Side-chain swaps in a nanobody against bacterial thioredoxin

Target, bacterial thioredoxin: MALEFDDSNFEEEVVNSETPVVVDFSATWCGPCQQLAPIIDELAGEYEGRVKIGKVDIDKAQATAASYGIMSVPCVLYFKGGEKVDQDIGLNPKSVYKEKIDGLL

Starting binder, a nanobody: EVQLVESGGGVVQPGGSLRLSCAASGFTFESTPMYWYRQAAGIERELIASISPSGSPFYVDSVKGRFTISRDNSENTMYLQMNSLRAEDTGLYYCAALIEGGDMFAPYWGQGTLVTVSS

Modelled complex:
């Protein structure tokens, strides 16, 4: 199961993380986001202990979404050493995410 | 055809007020989240406020308490009431809407309305 990030925990869970982090920015009203959610949950299980994978609801964590300039949903950001190193915009096949996650390791 | 037309910009002294409008057409306004962005010279656009379809607002810290976002779904219009304006508020103000397109929701932009705060 993917973690849940918000304005209160993003710095500790993502910026201060010792492992790479993948963040799915989404919204409850976003159909493509709902299609991506189970893919993100599968990846969270597959990379448990190696890559931290979580979700941000842009309507609840609005300061976080604003600070990273999130202008589209779904949007997946990739973090290494607390810094954004890559992103995917829109709904993609699982293999696209998996290739990029593997590149963080 | 999606259209967003901003108006209400102008020149104002520090401490003054302006009210911006964004007239929308070409999409279902009442079900669409709406946003105000600001672009100062030499800086990328930044979100300053948003409003959900139901009218729930969000503000970044730099404008909270001074700006009020609102929407009138019967007029397909979003507003930004700007009070206690400061020189740092100078910039081009854009209206934006997140609209479904294919496998994502993406922003659509107006042309912008210029706000200049100068003494």
């Amino acid at each position: 199961m993917a973690l849940e990030f918000d304005d209160s925990n993003f710095e500790e869970e993502v910026v201060n993380s010792e492992t790479p982090v993948v963040v799915d920015f989404s919204a409850t009203w976003c159909g493509p986001c709902q299609q991506l959610a189970p893919i993100i949950d599968e990846l969270a299980g597959e990379y448990e202990g190696r890559v931290k994978i979580g979700k941000v609801d842009i309507d609840k964590a609005q300061a976080t979404a604003a600070s990273y300039g999130i202008m589209s949903v779904p949007c997946v950001l990739y973090f290494k050493g607390g810094e954004k190193v890559d992103q995917d915009i829109g709904l993609n096949p699982k293999s696209v995410y998996k290739e990029k996650i593997d590149g963080l390791l | 055809e999606v259209q967003l037309v901003e108006s209400g910009g102008g020149v104002v002294q520090p401490g003054g007020s302006l009210r911006l409008s964004c007239a929308a057409s070409g999409f279902t306004f009442e079900s669409t989240p709406m946003y105000w962005y600001r672009q100062a010279a030499g800086i990328e656009r930044e979100l300053i406020a948003s409003i959900s379809p139901s009218g729930s607002p969000f503000y970044v810290d730099s404008v909270k308490g001074r700006f009020t976002i609102s929407r009138d779904n019967s007029e397909n219009t979003m507003y930004l009431q700007m009070n206690s304006l400061r020189a740092e508020d100078t910039g081009l103000y854009y209206c934006a809407a997140l609209i479904e397109g294919g496998d994502m929701f993406a922003p659509y932009w107006g042309q912008g309305t210029l706000v200049t705060v100068s003494s």

The site lay around the target's Trp29, Cys30 and Pro32. The binder's CDR3 covered these and the target's Met71, Val73 and Ile89 to Leu91, while CDR1 touched the target's Trp29. CDR2 and the framework met the target helix carrying Gln62, Ala63 and Ala66. Numbering is sequential along each chain and follows no antibody scheme. All structures and outcomes here were computed from models of the interface, not measured.

The first trial swapped Ser50 to His in CDR2 and Asp103 to Phe in CDR3. Predicted affinity sank below that of the starting design. His50 rested against the target's Gln62 without serine's hydrogen bond, while Phe103 kept aspartate's packing and backbone bond with the target's Leu91. The lost bond may have mattered, but the swaps were not separated.

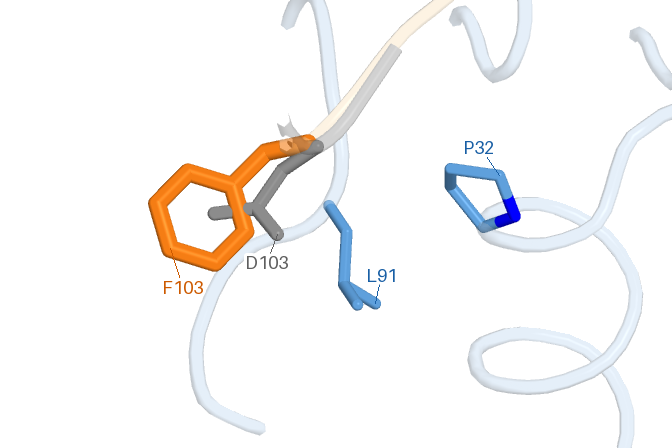
Asp103 to Phe by the target's Pro32 and Leu91, with the old side chain gray, the new one orange and target residues blue. Only one of the repeated predictions is pictured each time, with dashes for its possible hydrogen bonds; some don't hold up in repeat predictions, and the text doesn't count them.

Leu98 to Phe, Asp103 to Thr and Ala106 to Ile came next, all in CDR3. The variant lost a great deal of predicted affinity and could not be placed reliably. Leu98 and Ala106 had only grazed the target around Met71, so larger side chains may have crowded the loop.

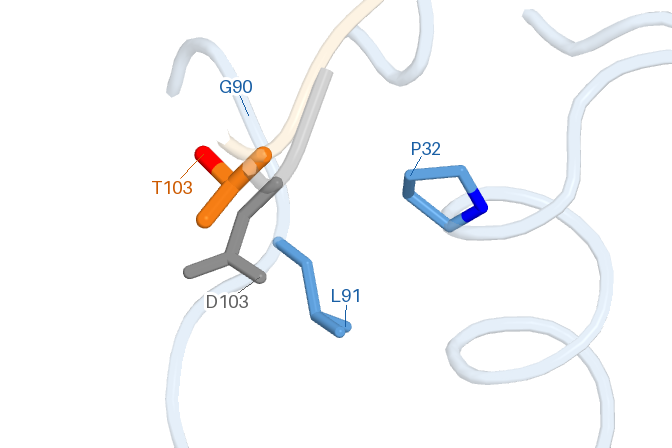
Asp103 to Thr by the target's Pro32, Gly90 and Leu91.

Pro33 to Arg in CDR1, with Phe58 to Tyr in CDR2, was predicted to make a tighter binder. Arg33 still lay against the target's Trp29 and added a salt bridge to its Asp59 and a hydrogen bond to its Gln62, neither of which proline's side chain can form. Tyr58 extended the ring's contact from the target's Gln62 and Ala63 to Ala66. The binder's Tyr35, Pro53 and Ser56 also engaged the target's Met71, Trp29 and Gln62, respectively. Both swaps entered the running best.

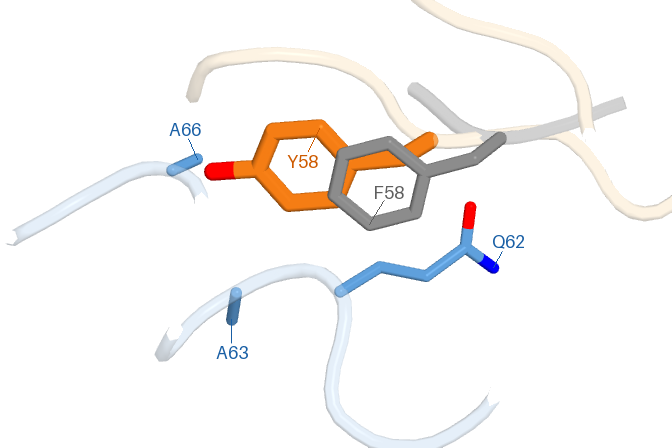
Phe58 to Tyr by the target's Gln62, Ala63 and Ala66.

With Pro107 to Ala alone, in CDR3, predicted affinity fell far below the running best. Alanine stayed against the target's Met71 and added a backbone hydrogen bond to it, but the binder's Tyr35 lost its contact there. Proline's rigid ring may hold a loop shape worth more than the extra bond.

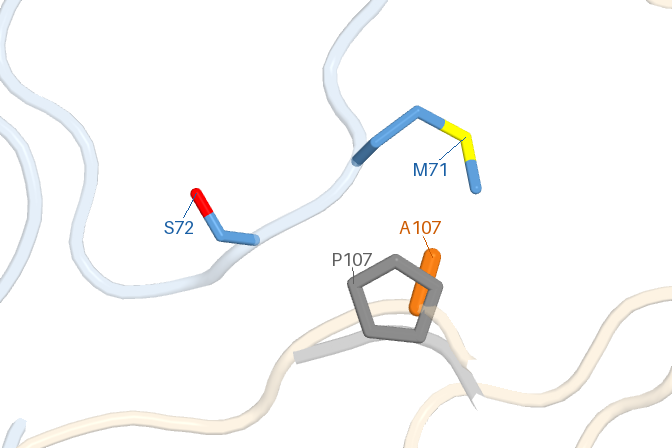
Pro107 to Ala by the target's Met71 and Ser72.

The variant with Leu98 to Phe, Asp103 to Asn and Ala106 to Val lost much of its predicted affinity. Leu98 had been against the target's Trp29 and Asp103 against its Leu91, but now no dependable arrangement emerged. Added bulk at binder positions 98 and 106 was again a plausible cause.

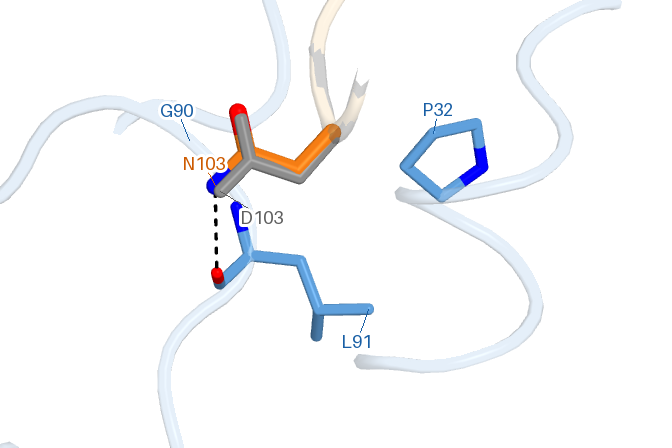
Asp103 to Asn by the target's Pro32, Gly90 and Leu91.

Asp103 to Tyr with Phe105 to Pro was predicted to make a far looser binder, of uncertain placement. Phe105, in CDR3, had nestled among the target's Trp29, Cys30, Pro32 and Val73, bonding to the backbone of the last. Proline has neither an aromatic ring nor a backbone NH, which could explain the result.

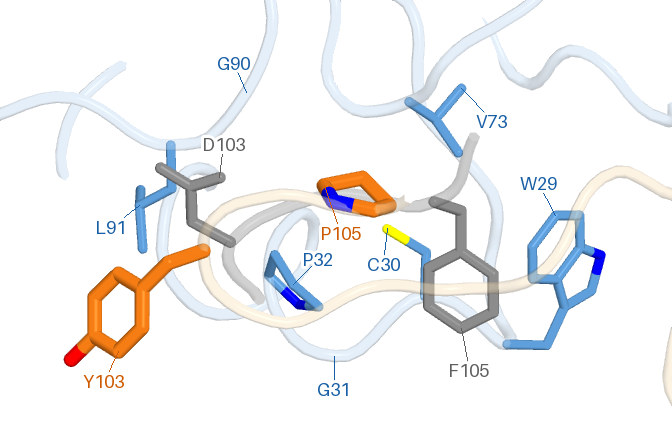
Phe105 to Pro and Asp103 to Tyr, laid onto the earlier design's pose, by the target's Trp29, Pro32, Val73 and Leu91.

With Ser50 to Arg, Ser52 to Gly and Pro107 to Ala, modelled affinity dropped far below the running best. Arg50 formed a salt bridge with the target's Asp59 and a hydrogen bond with its Gln62, but the binder's Arg33 and Ser56 lost their bonds to that glutamine. Gly52 left the target's Asp59, and Pro53 left its Trp29. The arginines may have competed, though Ala107 had already been costly alone.

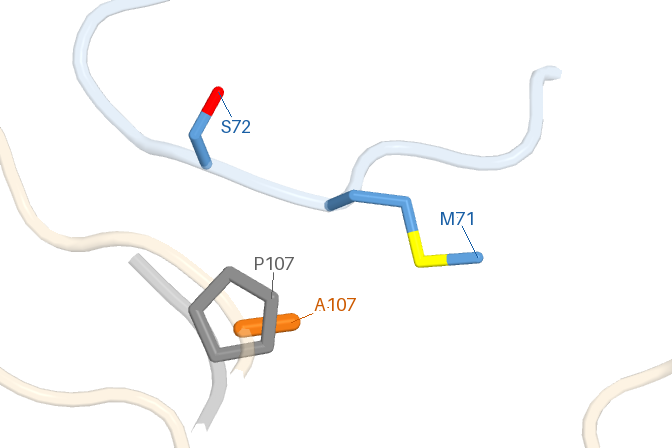
Pro107 to Ala beside the target's Met71 and Ser72.

The Tyr58 to Ile variant lost a large share of its predicted affinity and had no reliable position on the target. Tyrosine had lain along the target's Gln62, Ala63 and Ala66. A flat ring probably covers this helix face in a way that a shorter, branched side chain cannot.

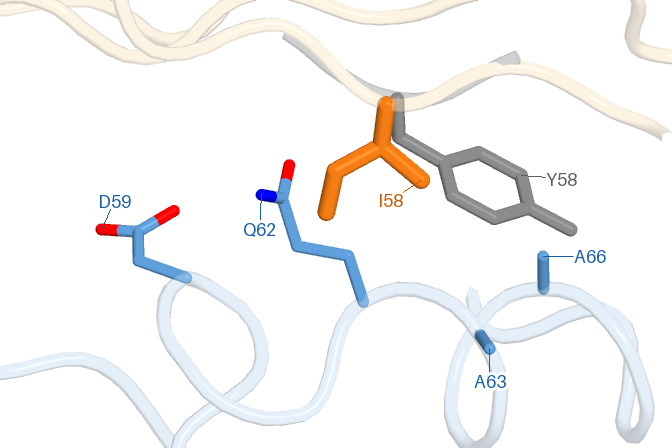
Tyr58 to Ile, laid onto the earlier design's pose, by the target's Asp59, Gln62, Ala63 and Ala66.

Ala96 to Asp with Phe105 to Ile, both in CDR3, gave a far looser binder in the prediction, with no trustworthy placement. Ala96 had just brushed the target's Met71. A charge near that nonpolar residue, or the missing ring beside the target's Trp29, could have been responsible.

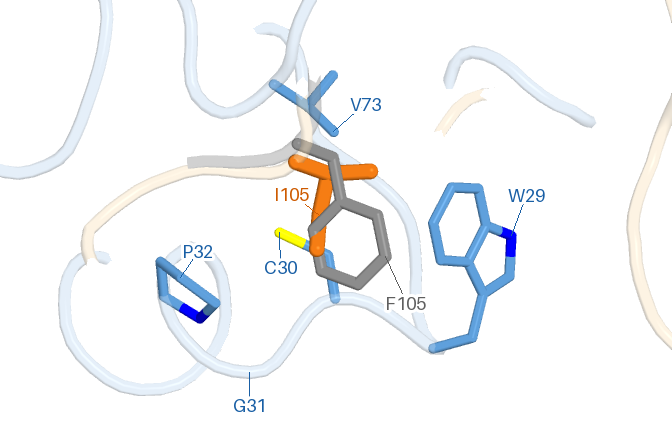
Phe105 to Ile by the target's Trp29, Cys30, Pro32 and Val73.

Ser56 to Thr in CDR2, with Pro107 to Ala, put predicted affinity far below the running best. Thr56 lacked serine's hydrogen bond to the target's Gln62, although the binder's Ser50 gained one. Ala107 again bonded to the target's Met71 as the binder's Tyr35 let go, and Pro53 and Tyr58 on the binder also lost packing. The alanine may account for much of the drop.

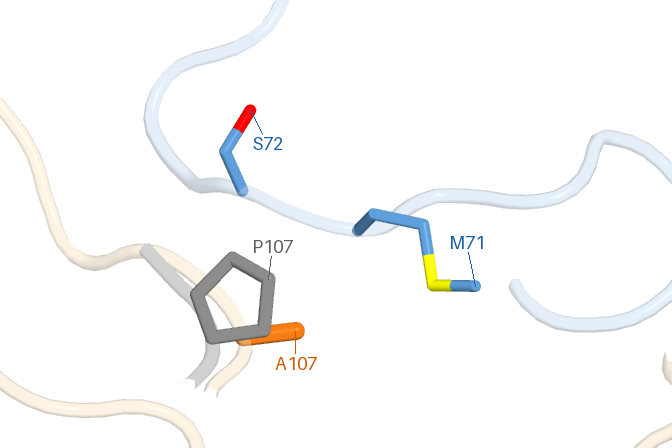
Pro107 to Ala near the target's Met71 and Ser72.

The variant with Ser31 to Trp, Tyr58 to Phe and Met104 to Phe lost heavily in predicted affinity. Position 31, in CDR1, made no lasting contact before or after. Phe58 no longer reached the target's Ala66, and Phe104, in CDR3, kept the target's Gly90 but lost its Ile89. Thinner packing at either place may have contributed.

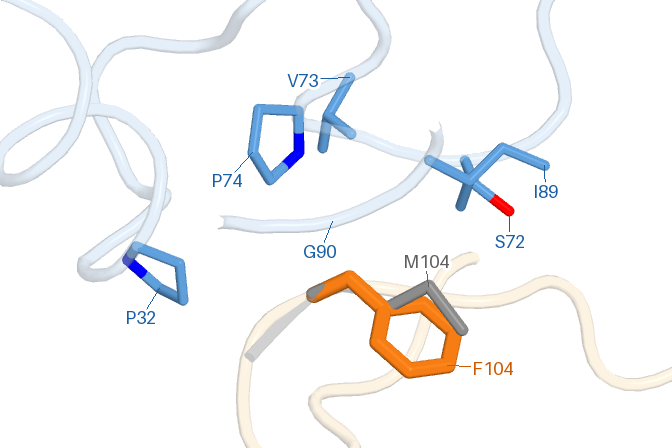
Met104 to Phe by the target's Pro32, Pro74, Ile89 and Gly90.

Met104 to Ala with Phe105 to Tyr was predicted to make a looser binder. Alanine only skimmed the surface where methionine had pressed on the target's Ile89 and Gly90, probably leaving a gap. Tyr105 retained phenylalanine's contacts except the one with the target's Pro32.

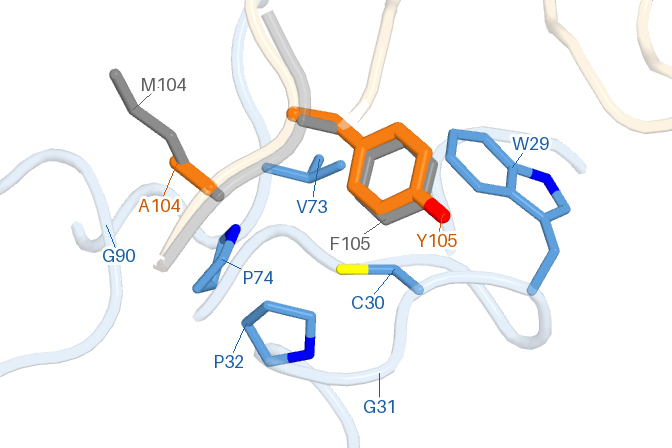
Phe105 to Tyr and Met104 to Ala by the target's Trp29, Pro32, Val73 and Gly90.

With Arg33 to Ala and Phe105 to Tyr, computed affinity sank far below the running best. Tyr105 held all the old contacts, whereas Ala33 gave up the target's Trp29, Asp59 and Gln62. The binder's Tyr35 and Tyr37 also came away from the target's Met71. This suggested that the arginine anchored the surrounding surface.

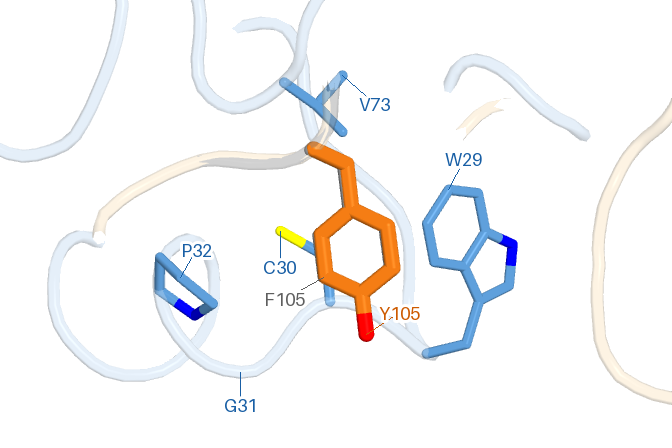
Phe105 to Tyr by the target's Trp29, Cys30, Pro32 and Val73.

The variant with Arg33 to Tyr, Pro57 to Tyr and Phe105 to His lost much predicted affinity. Tyr33 touched the target's Trp29, Ile58 and Asp59 and bonded to its Gln62, but a neutral ring cannot form a salt bridge. Position 57, in CDR2, stayed peripheral, and the more polar His105 lost the target's Pro32. The missing charge was one likely contributor.

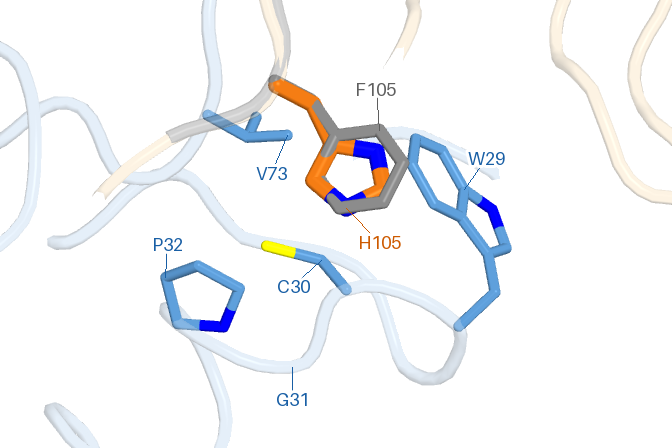
Phe105 to His by the target's Trp29, Cys30, Pro32 and Val73.

Pro53 to Ile, alone in CDR2, was predicted to make a tighter binder. Both residues lay against the target's Trp29, so the contacts did not explain the gain. Isoleucine may cover the indole ring more fully or let the loop relax. It joined the running best.

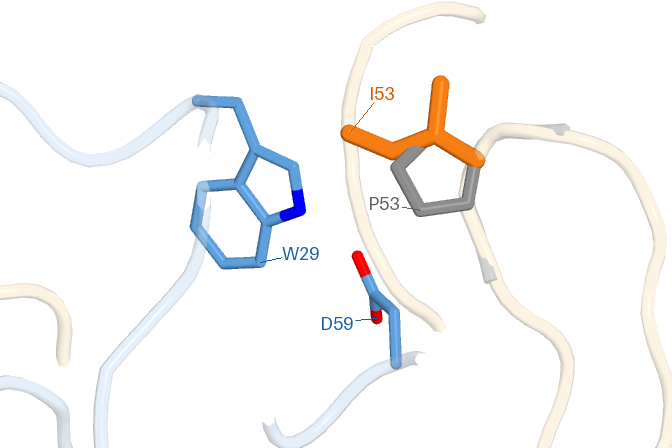
Pro53 to Ile by the target's Trp29 and Asp59.

With Gly102 to Arg, Asp103 to Pro and Phe105 to Thr, predicted affinity fell far below the running best, and no reliable complex formed in the model. This CDR3 stretch had made backbone bonds to the target's Leu91 and Val73. Replacing a flexible glycine, adding a proline or removing the ring could each have disturbed it.

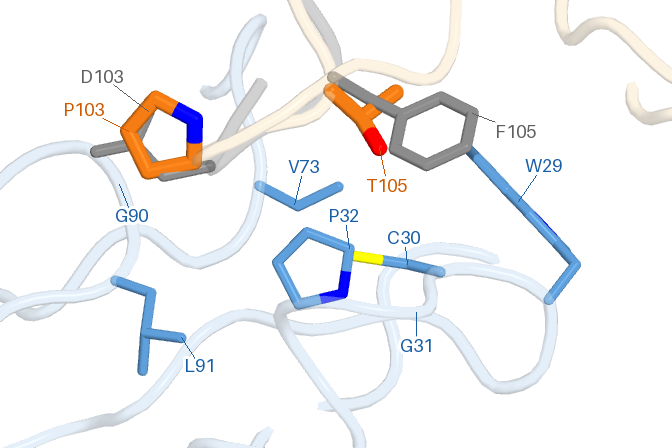
Phe105 to Thr and Asp103 to Pro by the target's Trp29, Pro32, Val73 and Leu91.

The variant with Ser56 to Thr and Phe105 to Tyr roughly kept its predicted affinity and was not carried forward. Ser56 by now only grazed the target's Gln62, as did threonine. Tyr105 lost the target's Pro32 but held its Trp29, Cys30 and Val73.

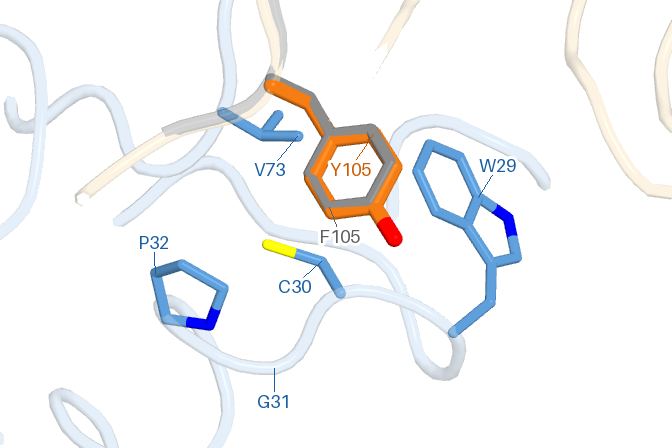
Phe105 to Tyr beside the target's Trp29, Cys30, Pro32 and Val73.

Phe105 to Tyr alone was predicted to make the binder neither tighter nor looser, and the running best stood. The ring again gave up only the target's Pro32. This implied that the earlier losses involving Tyr105 came mainly from the accompanying Ala104 and Ala33.

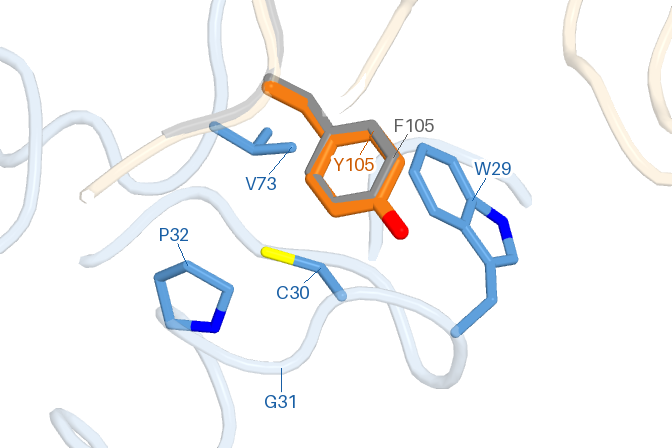
Phe105 to Tyr near the target's Trp29, Cys30, Pro32 and Val73.

With Ser52 to Thr, Ser56 to Thr and Phe105 to Tyr, predicted affinity rose above the running best. Thr52, in CDR2, settled against the target's Asp59, which serine had been touching only lightly, and the binder's Ser50 regained its hydrogen bond to the target's Gln62. Since the other two swaps had been neutral together, the gain pointed to Thr52, whose extra methyl group may improve the fit. All three were kept.

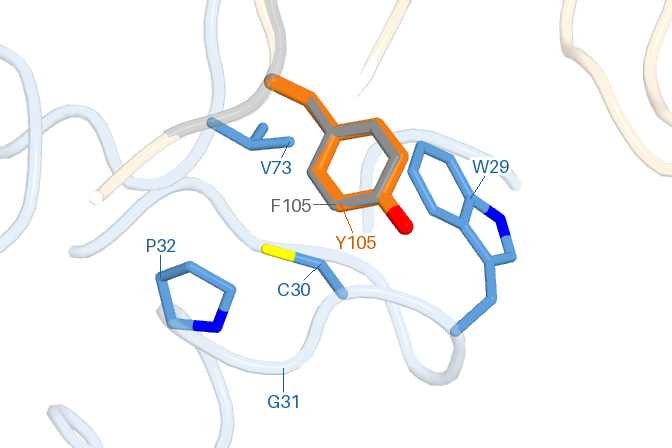
Phe105 to Tyr with the target's Trp29, Cys30, Pro32 and Val73.

That design was the best overall and was predicted to bind far more tightly than the start. It carried Pro33 to Arg, Ser52 to Thr, Pro53 to Ile, Ser56 to Thr, Phe58 to Tyr and Phe105 to Tyr.

Final binder: EVQLVESGGGVVQPGGSLRLSCAASGFTFESTRMYWYRQAAGIERELIASITISGTPYYVDSVKGRFTISRDNSENTMYLQMNSLRAEDTGLYYCAALIEGGDMYAPYWGQGTLVTVSS

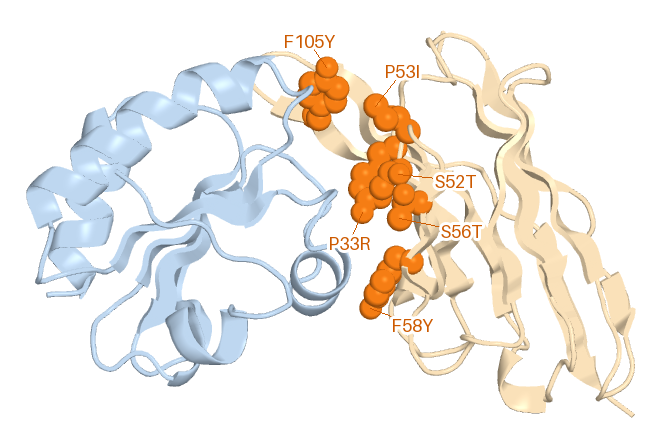
The final complex, with the target pale blue, the binder pale orange and side chains that differ from the start as orange spheres.

Against this target, the predictions favored arginine at binder position 33, reaching the target's Trp29, Asp59 and Gln62, supported by threonine at 52 and isoleucine at 53. They favored aromatic rings too: tyrosine at binder position 58 along the helix, and phenylalanine or tyrosine at 105 beside the target's Trp29. The binder's Met104 suited the target's Ile89 and Gly90, while the binder's Pro107, Tyr35, Tyr37 and Trp109 gathered around the target's Met71. Backbone bonds from binder positions 103 and 105 completed the interface.

The predictions disfavored isoleucine at binder position 58 and alanine at 107, each tested alone. Less certainly, because the swaps came in groups, they disfavored removing the charge at 33, replacing methionine at 104, putting a nonaromatic residue at 105, or adding bulk at 50, 98 and 106.